A nanobody against a bacterial toxin: round-by-round notes

The target is a bacterial protein annotated as a toxin; the sequence used may be one domain of it.

Target sequence: MPPPKIYNWNADKNQLLLKERGISFERIVFEISLGNELDVVLHPNQEKYPGQMISMVEVDGYICAVPFVETDSEIFLKTIIPSRKATKTYRSKS

Starting nanobody sequence: QVQLVESGGGLVQAGGSLRLSCAASGRTFNIIYMAWFRQAPGKEREFVAAVESDGGTVYADSVKGRFTISRDNAKNTVFLQMNSLKPEDTAVYYCAAMVLRTSGGRESLRLYWGQGTQVTVSS

Co-folded model of the target and the binder:
């Protein structure tokens, strides 16, 4: 079993996401623990964002793209982007 | 920093009931969720039920109506009442807790796991 990781995020960013989009990072991590991380892909712009990954997480029937950076012991969540394109692509997997 | 200890597993005949308990100890400040997962041999770990600190509950479809999760916040303890048990409920049941810490403009969330308790349902 891999060692557990710690999830981190900027507190002000989390409050803004909750206010503007009704979704929080702790909700994202909860959904991941339920098995609702449907895919993890590389960020398409590796020149600007080297090593950045995107987690595709289902929340309330909708797919959120969650960019993150991972180190040995931590995952730092950058933001939460609800995506119509990803929702169409991944909906049947939930 | 948080230790979870499950109890209440065992062998039971189909149609029977069991009640699982899981107690959290250590630095138990700000446990935002407690949950049960299970893993049958040769299968991936699957979600069973969760309860928030405010009492909100979520259940997997396969156990809805048969299992009830509850939480005693004063004792940092979560329970799973399992009724109408079926052979397909046979698994190791794991307790989990999500702990949120806030410091210096960052929030950190960590998931803790217990060692598991075996539940075996015979036909």
């Amino acid at each position: 079993m891999p060692p557990p990781k710690i999830y981190n995020w900027n507190a002000d960013k989390n409050q803004l996401l909750l206010k503007e989009r009704g979704i929080s990072f702790e909700r994202i991590v909860f959904e991941i623990s339920l098995g609702n991380e449907l895919d993890v892909v590389l960020h398409p712009n590796q020149e600007k964002y080297p090593g950045q990954m995107i987690s595709m997480v289902e929340v309330d029937g909708y797919i959120c793209a969650v960019p993150f950076v991972e180190t040995d012991s931590e995952i730092f969540l950058k933001t939460i982007i609800p995506s119509r394109k990803a929702t169409k692509t991944y909906r049947s997997k939930s | 920093q948080v230790q979870l200890v499950e109890s209440g597993g065992g062998l039971v005949q189909a149609g029977g009931s069991l009640r699982l308990s899981c107690a959290a100890s250590g630095r138990t400040f700000n446990i935002i969720y407690m949950a049960w997962f299970r893993q049958a041999p040769g299968k991936e770990r699957e979600f069973v039920a969760a309860v928030e600190s405010d009492g909100g509950t979520v259940y997997a479809d396969s156990v809805k109506g048969r299992f009830t999760i509850s939480r005693d916040n004063a004792k940092n303890t979560v329970f799973l009442q399992m009724n109408s048990l079926k052979p397909e409920d046979t698994a190791v049941y794991y307790c989990a807790a999500m702990v949120l810490r806030t410091s210096g403009g960052r929030e950190s969330l960590r998931l803790y796991w217990g060692q598991g308790t075996q539940v075996t349902v015979s036909s």

Every structure, contact and binding outcome in these notes is a computed prediction, and none has been measured. Residues are numbered sequentially along each chain as shown.

1. The starting nanobody is the first baseline, and the first mutation is S108D. Ser108 sits in CDR3, the binder's third variable loop, where it hydrogen-bonds to the target's Asn8. With Asp in its place, the design scores below the baseline. The hydrogen bond to Asn8 is gone and Asp108 lies against the target's Ile6 instead. Nearby, the binder's Arg106 gains a salt bridge with the target's Glu74, but this does not rescue the prediction. A likely reason is that a charged side chain is poorly suited to a greasy neighbor such as Ile6. Ser108 stays.

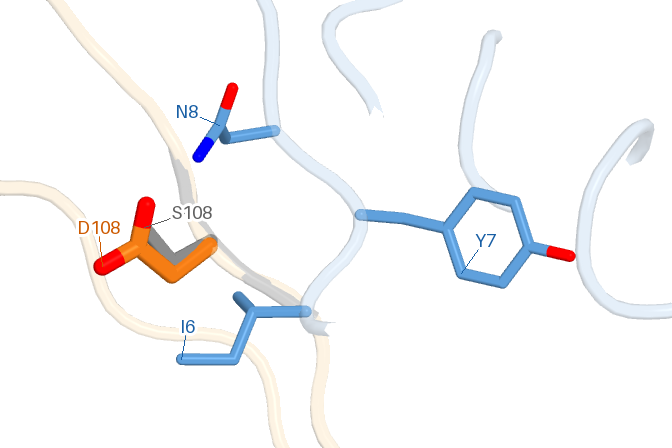
S108D in close-up, with the old side chain gray, the new one orange, and target residues Ile6, Tyr7 and Asn8 blue. Each close-up shows one of several predicted models, with close polar atoms joined by dashes; the text goes by what most predictions agree on, which may be fewer bonds.

2. Round 2 tries E107P, one position earlier in CDR3. Glu107 is busy: its backbone hydrogen-bonds with the backbone of the target's Trp9, it makes further hydrogen bonds to Trp9 and Asn14, and it packs against Trp9 and Ala11. It also places its negative charge near the target's Glu26. The predicted effect of the mutation is strongly negative, and the model finds no binding pose it can trust, so there are no new contacts to read. Proline lacks the backbone N-H group that other residues have, which may cost the pairing with Trp9. The baseline keeps Glu107.

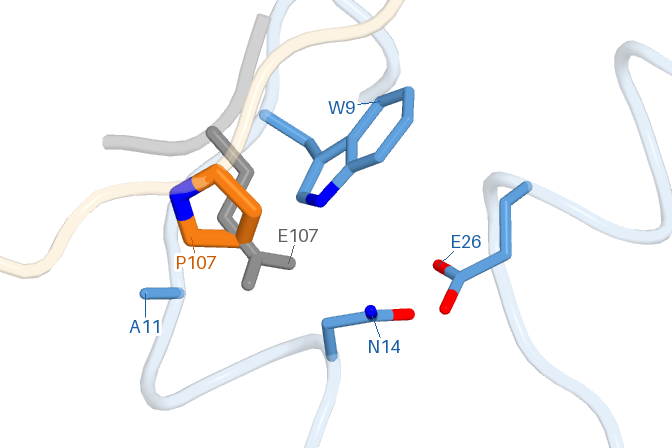
E107P laid onto the earlier design's pose, near target residues Trp9, Ala11, Asn14 and Glu26.

3. The next mutation is L100R, also in CDR3. Leu100 rests against the target's Trp9, a purely nonpolar contribution from the binder's side. By the model, the Arg variant is far less likely to bind than the baseline. Its placement on the target is too uncertain to interpret, so whether Arg100 reaches any partner remains open. Losing a compact greasy side chain beside Trp9 may be part of the cost. Leu100 is retained.

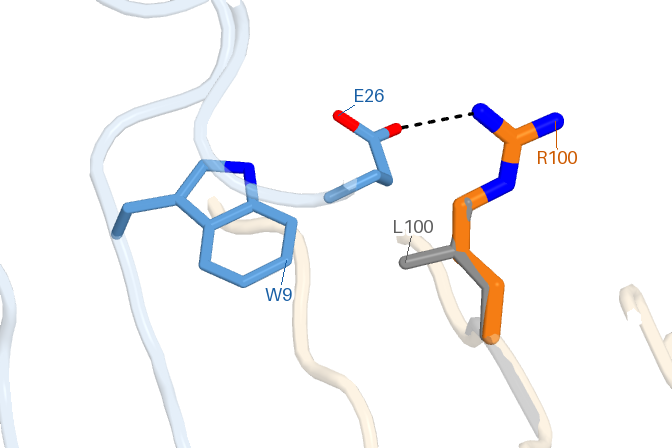
L100R in close-up, with target residues Trp9 and Glu26.

4. Round 4 returns to the same position with L100K, again replacing the Leu that touches Trp9. This time predicted binding is essentially unchanged, and the baseline stands. Lys100 leaves Trp9 and settles against the target's Glu26, forming a salt bridge with it. The binder's Ser108 still touches Asn8 but loses its hydrogen bond there. The attraction between opposite charges probably makes up for the lost nonpolar contact. Since Arg carries the same charge and fares much worse, charge alone cannot account for both results.

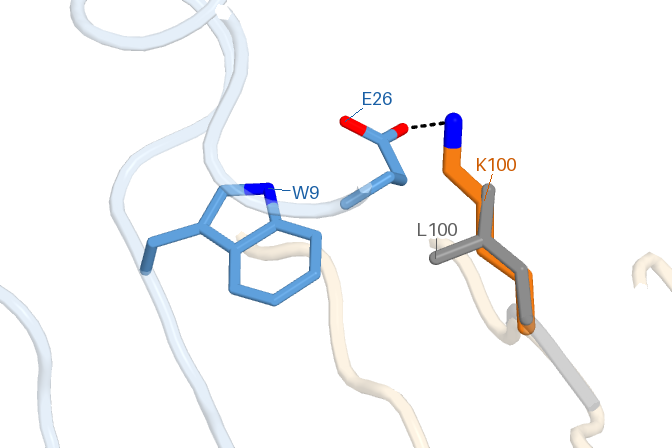
L100K in close-up, with target residues Trp9 and Glu26.

5. E107Q swaps the acid at position 107 for its neutral amide counterpart. Glu107 still has the contacts described in round 2: hydrogen bonds to Trp9 and Asn14, packing on Trp9 and Ala11, and an uncomfortable closeness to Glu26. The variant scores above the baseline. Gln107 keeps every one of the favorable contacts, including the backbone pairing with Trp9, while the like-charge clash with Glu26 disappears. Relief from that repulsion is the likeliest explanation, because the two side chains are nearly the same size. E107Q is carried forward, and the baseline now has Gln107.

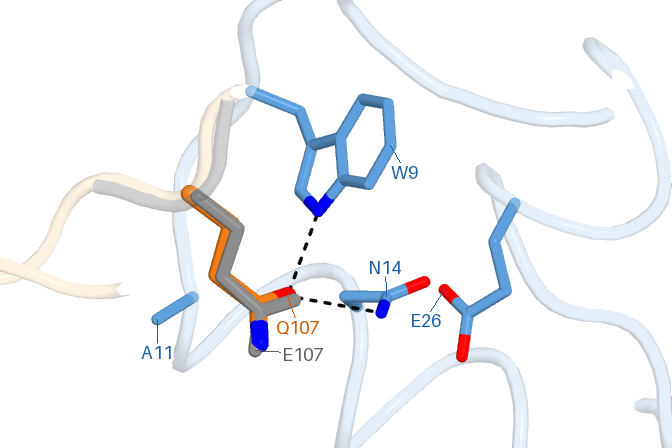
E107Q in close-up, with target residues Trp9, Ala11, Asn14 and Glu26.

6. Attention moves to CDR1, the first variable loop, with Y33M. Tyr33 packs against the target's Phe30, a helix residue. Predicted binding is unchanged within the model's resolution, so the baseline keeps Tyr33. Met33 occupies the same spot and still packs on Phe30. Met is long and nonpolar, and that seems to be enough to stand in for the aromatic ring here.

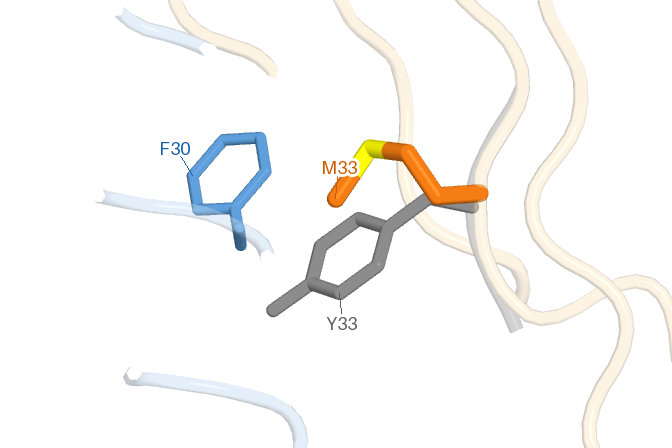
Y33M in close-up, beside target residue Phe30.

7. L109M exchanges one nonpolar CDR3 side chain for another. Leu109 pairs backbone to backbone with the target's Tyr7 and packs on Trp9, Glu26 and Val29. The predicted effect is positive, a clear step up. Met109 keeps all of those contacts. Around it, Val58 of the binder now touches Phe30 and Leu100 reaches Glu26 as well as Trp9, while Ile32 lets go of Glu26. Met's longer, more flexible chain may fit this mixed surface a little more easily, though the contacts at position 109 do not themselves show why. The mutation is accepted, so the baseline now carries E107Q + L109M.

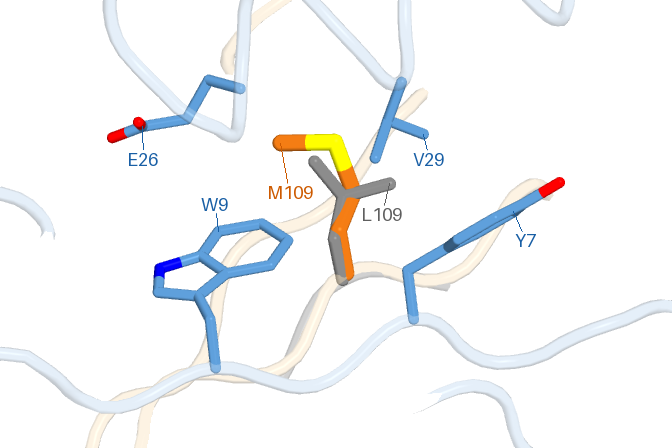
L109M in close-up, with target residues Tyr7, Trp9, Glu26 and Val29.

8. Round 8 tests M109Y on the new baseline. Met109 has the backbone pairing with Tyr7 and the packing on Trp9, Glu26 and Val29 just described. The Tyr variant comes out level with the baseline, and Met109 remains. The route to that result is different, since the whole pose shifts. Tyr109 packs on Asn8 and Trp9 and hydrogen-bonds to Trp9, but the pairing with Tyr7 is lost. Elsewhere, Ile32 and Tyr33 pick up Glu26, whereas Ala50 drops Phe30; Phe37 moves from Ser33 to Leu34, and Phe47 loses Leu34. Tyr offers both an aromatic ring and a polar group, so its new contacts plausibly balance the lost ones.

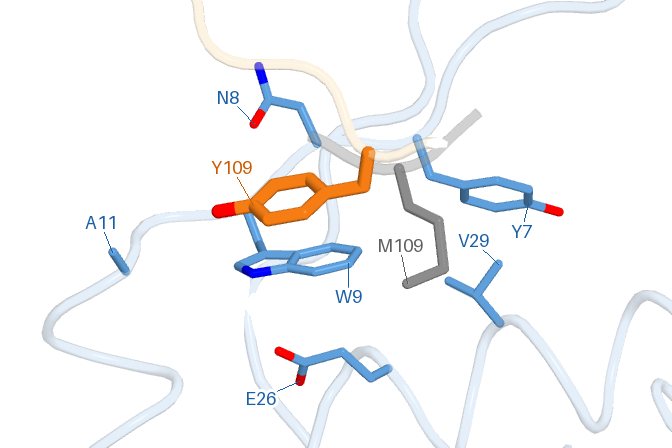
M109Y in close-up, with target residues Tyr7, Asn8, Trp9, Ala11, Glu26 and Val29.

9. L100R is tried again, now with Gln107 and Met109 in place. In this baseline Leu100 touches both Trp9 and Glu26. Predicted binding is again greatly reduced. Here the model does give a readable pose: Arg100 packs on Glu26 and forms a salt bridge with it, but contact with Trp9 is gone. The salt bridge evidently does not pay for the change. Lys100 made the same bridge without a penalty in the earlier baseline, so the contacts leave the gap between Lys and Arg unexplained. Leu100 stays.

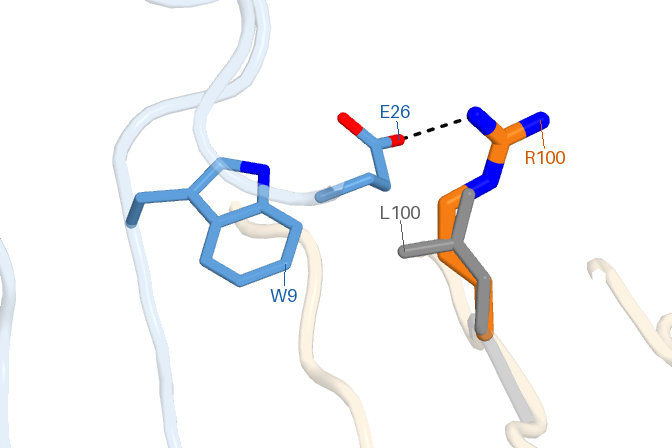
L100R on the updated baseline, with target residues Trp9 and Glu26.

10. Q107E puts the original acid back at position 107, leaving Met109 in place. Gln107 pairs with the Trp9 backbone, hydrogen-bonds to Trp9 and Asn14, and packs on Trp9 and Ala11. The reverted design scores below the baseline. Glu107 recovers the same set of contacts, yet its negative charge is once more close to Glu26; Ser108 also comes to rest against Asn8. This mirrors round 5, and it supports the same inference: the neutral amide keeps the bonding and avoids the repulsion. Gln107 is kept.

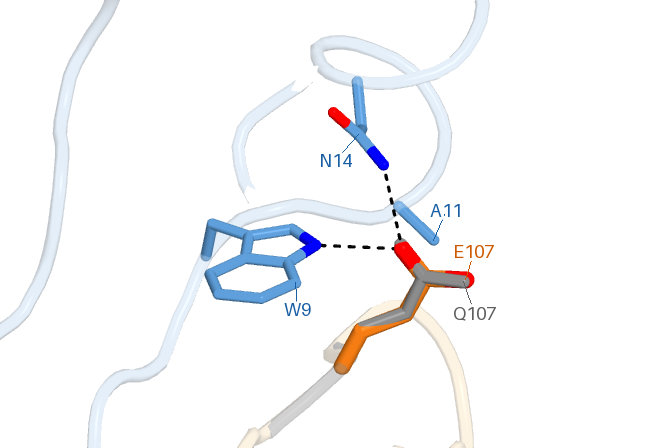
Q107E in close-up, with target residues Trp9, Ala11 and Asn14.

11. L100F places a larger, aromatic side chain where Leu100 packs on Trp9 and Glu26. The variant is much less likely to bind, by the model. Phe100 nevertheless touches the same two target residues. Tyr33 even gains a hydrogen bond to the target's Ser33, and Ser108 packs on Asn8, while Met98 loses Phe30 and Arg106 loses Asn8. Phe is bulkier than Leu and may disturb its surroundings, but the listed contacts do not explain so large a drop. The baseline is unchanged.

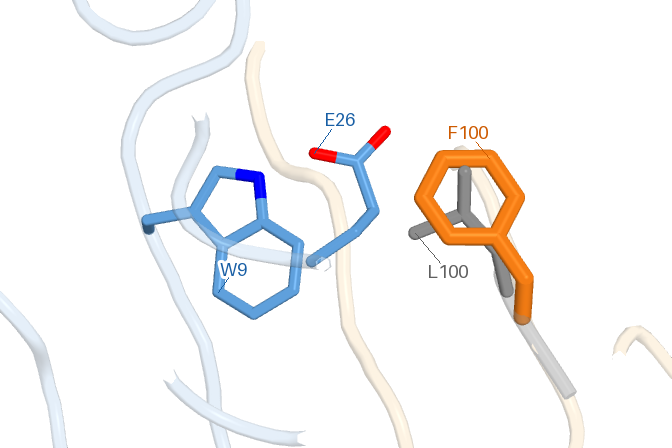
L100F in close-up, with target residues Trp9 and Glu26.

12. L100E brings a negative charge to the same position, again replacing a Leu that contacts Trp9 and Glu26. The predicted effect is strongly negative. Glu100 loses Trp9 and remains against Glu26, now with two like charges close together. Repulsion between them, added to the loss of a nonpolar side chain, is a plausible cause. Leu100 holds its place.

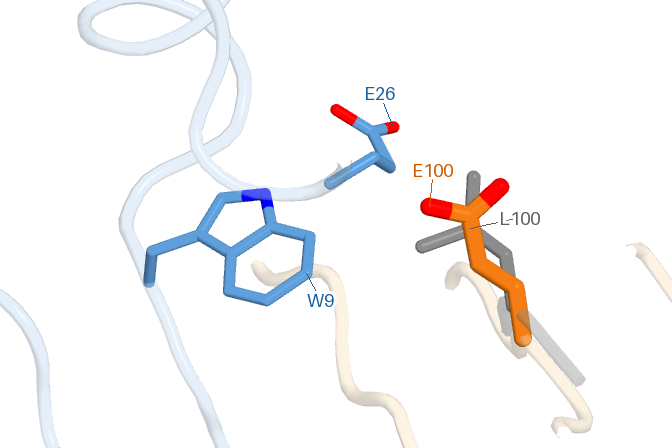
L100E in close-up, with target residues Trp9 and Glu26.

13. Q107Y replaces the amide that hydrogen-bonds to Trp9 and Asn14 and packs on Trp9 and Ala11. Predicted binding falls far below the baseline. No dependable pose emerges, so the fate of each contact cannot be traced. Tyr is much larger than Gln and has no amide group, and it probably cannot take over the same combination of bonding and packing. Gln107 remains.

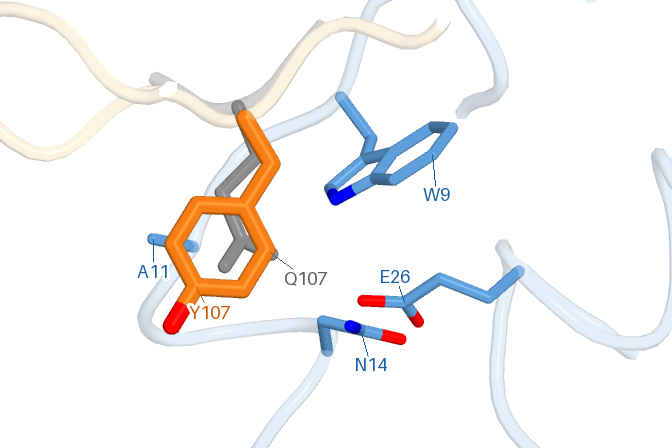
Q107Y in close-up, with target residues Trp9, Ala11, Asn14 and Glu26.

14. Back in CDR1, Y33S trims the Tyr that packs on Phe30 down to a small polar side chain. The design scores far below the baseline, and the model cannot settle on how it would dock. Ser is too short and too polar to replace a large side chain against Phe30, which is the likely source of the loss. Tyr33 stays.

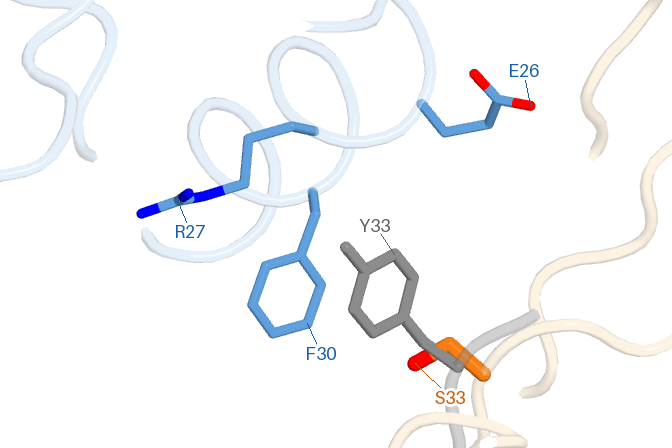
Y33S in close-up, with target residues Glu26, Arg27 and Phe30.

15. Y33I offers a nonpolar alternative to the same Tyr and its Phe30 contact. Predicted binding is reduced, though less severely than with Ser. Ile33 still packs on Phe30, and the neighboring Ile32 gains contact with Glu26. Ile is greasy but shorter than Tyr or Met, so it may cover Phe30 less fully. The baseline retains Tyr33.

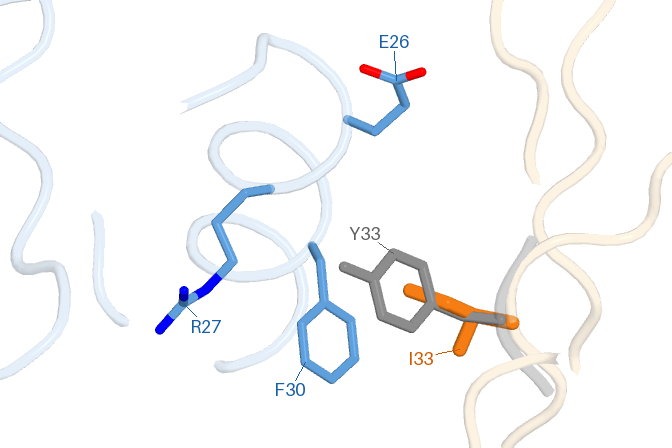
Y33I in close-up, with target residues Glu26, Arg27 and Phe30.

16. M98F changes a CDR3 residue for the first time at this position. Met98 packs on Val29 and Phe30 of the target's helix. The Phe variant scores above the baseline. Phe98 keeps its contact with Phe30, gives up Val29 and reaches Ser33. An aromatic ring facing Phe30 probably makes a better nonpolar partner than the Met chain did. The mutation is adopted, and the baseline becomes E107Q + L109M + M98F.

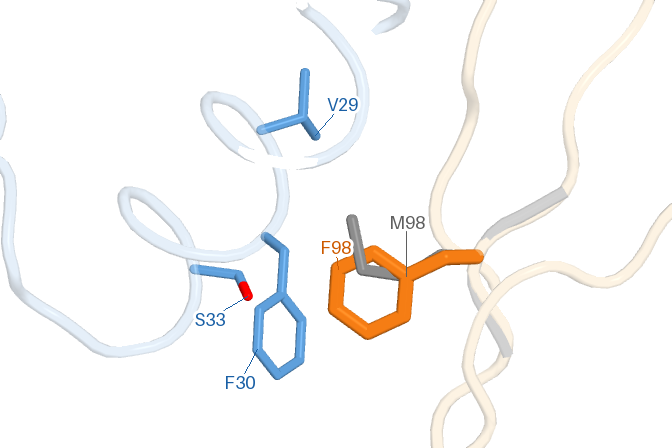
M98F in close-up, with target residues Val29, Phe30 and Ser33.

17. S108D is repeated on this baseline. Ser108 now makes only light contact with Ile6, Tyr7 and Asn8, without the hydrogen bond it had at the start. Even so, predicted binding is reduced. Asp108 packs on Ile6 and Asn8, and Arg106 gains a hydrogen bond to Asn8. In exchange, Arg45 and Tyr94 lose the target's Met1, and Leu100 loses Glu26. As in round 1, a charge set against Ile6 is a reasonable suspect. Ser108 is kept.

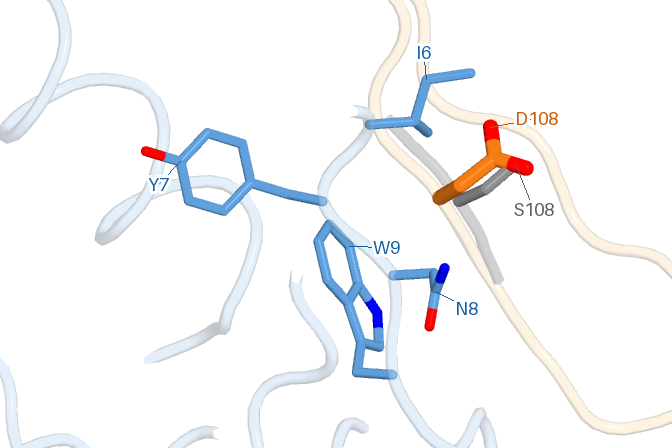
S108D on the updated baseline, with target residues Ile6, Tyr7, Asn8 and Trp9.

18. G105D adds an acidic side chain to a CDR3 Gly whose backbone pairs with the backbone of the target's Ala11. The result is neutral: the variant is about as likely to bind as the baseline, by the model. Asp105 preserves the pairing with Ala11, which fits a contact made by backbone and not by side chain. The framework residues Arg45, Tyr94 and Trp113 all lose Met1, apparently at little predicted cost. Gly105 stays.

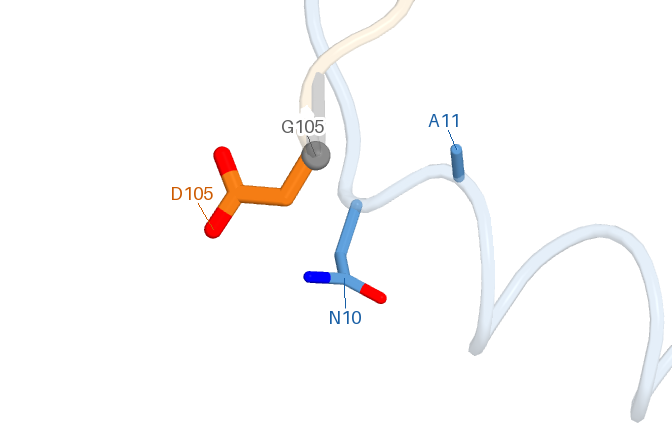
G105D in close-up, with target residues Asn10 and Ala11.

The best design overall is therefore the baseline set in round 16, carrying E107Q + L109M + M98F. Its predicted binding is far better than that of the starting nanobody, and its interface is modelled with confidence.

Final nanobody sequence: QVQLVESGGGLVQAGGSLRLSCAASGRTFNIIYMAWFRQAPGKEREFVAAVESDGGTVYADSVKGRFTISRDNAKNTVFLQMNSLKPEDTAVYYCAAFVLRTSGGRQSMRLYWGQGTQVTVSS

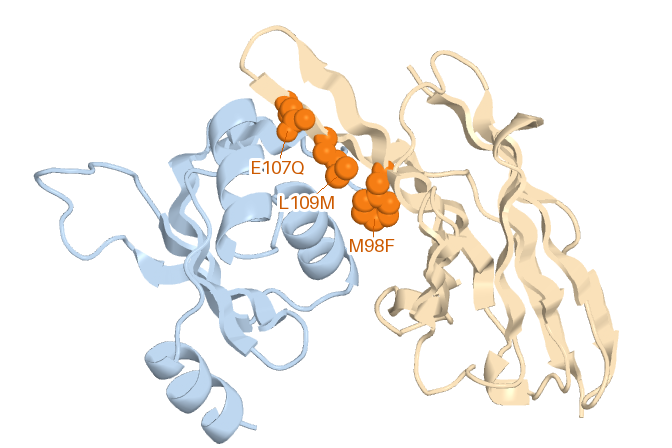
The whole final complex, with the target pale blue, the binder pale orange, and the side chains that differ from the start shown as orange spheres.

What the predictions favor for this target is a CDR3 that pairs with its Tyr7, Trp9 and Ala11 through the backbone while nonpolar side chains cover the helix around Phe30. Position 107 carries much of this. It favors Gln, a neutral side chain able to hydrogen-bond to Trp9 and Asn14; Glu makes the same contacts but sits too near Glu26, and Pro and Tyr are strongly disfavored.

Against Phe30, position 98 favors Phe over Met, and position 33 favors a long side chain, Tyr or Met, over Ile and especially Ser. At position 109, Met is predicted to improve on Leu, and Tyr does equally well through a shifted pose, so this site looks tolerant of different large side chains.

Position 100 is demanding. Leu is the safest choice beside Trp9 and Glu26, while Phe, Glu and Arg all cost heavily. Lys matched Leu, but only in the starting background, so a positive charge facing Glu26 is no general remedy. At position 108, small, uncharged Ser is preferred to Asp in both backgrounds tested. Position 105 accepts Asp without clear gain or loss, provided its backbone pairing with Ala11 survives.

The main things to avoid are added negative charge near Glu26, a charge pressed against Ile6, and anything that may disturb the backbone pairing along Tyr7 to Ala11.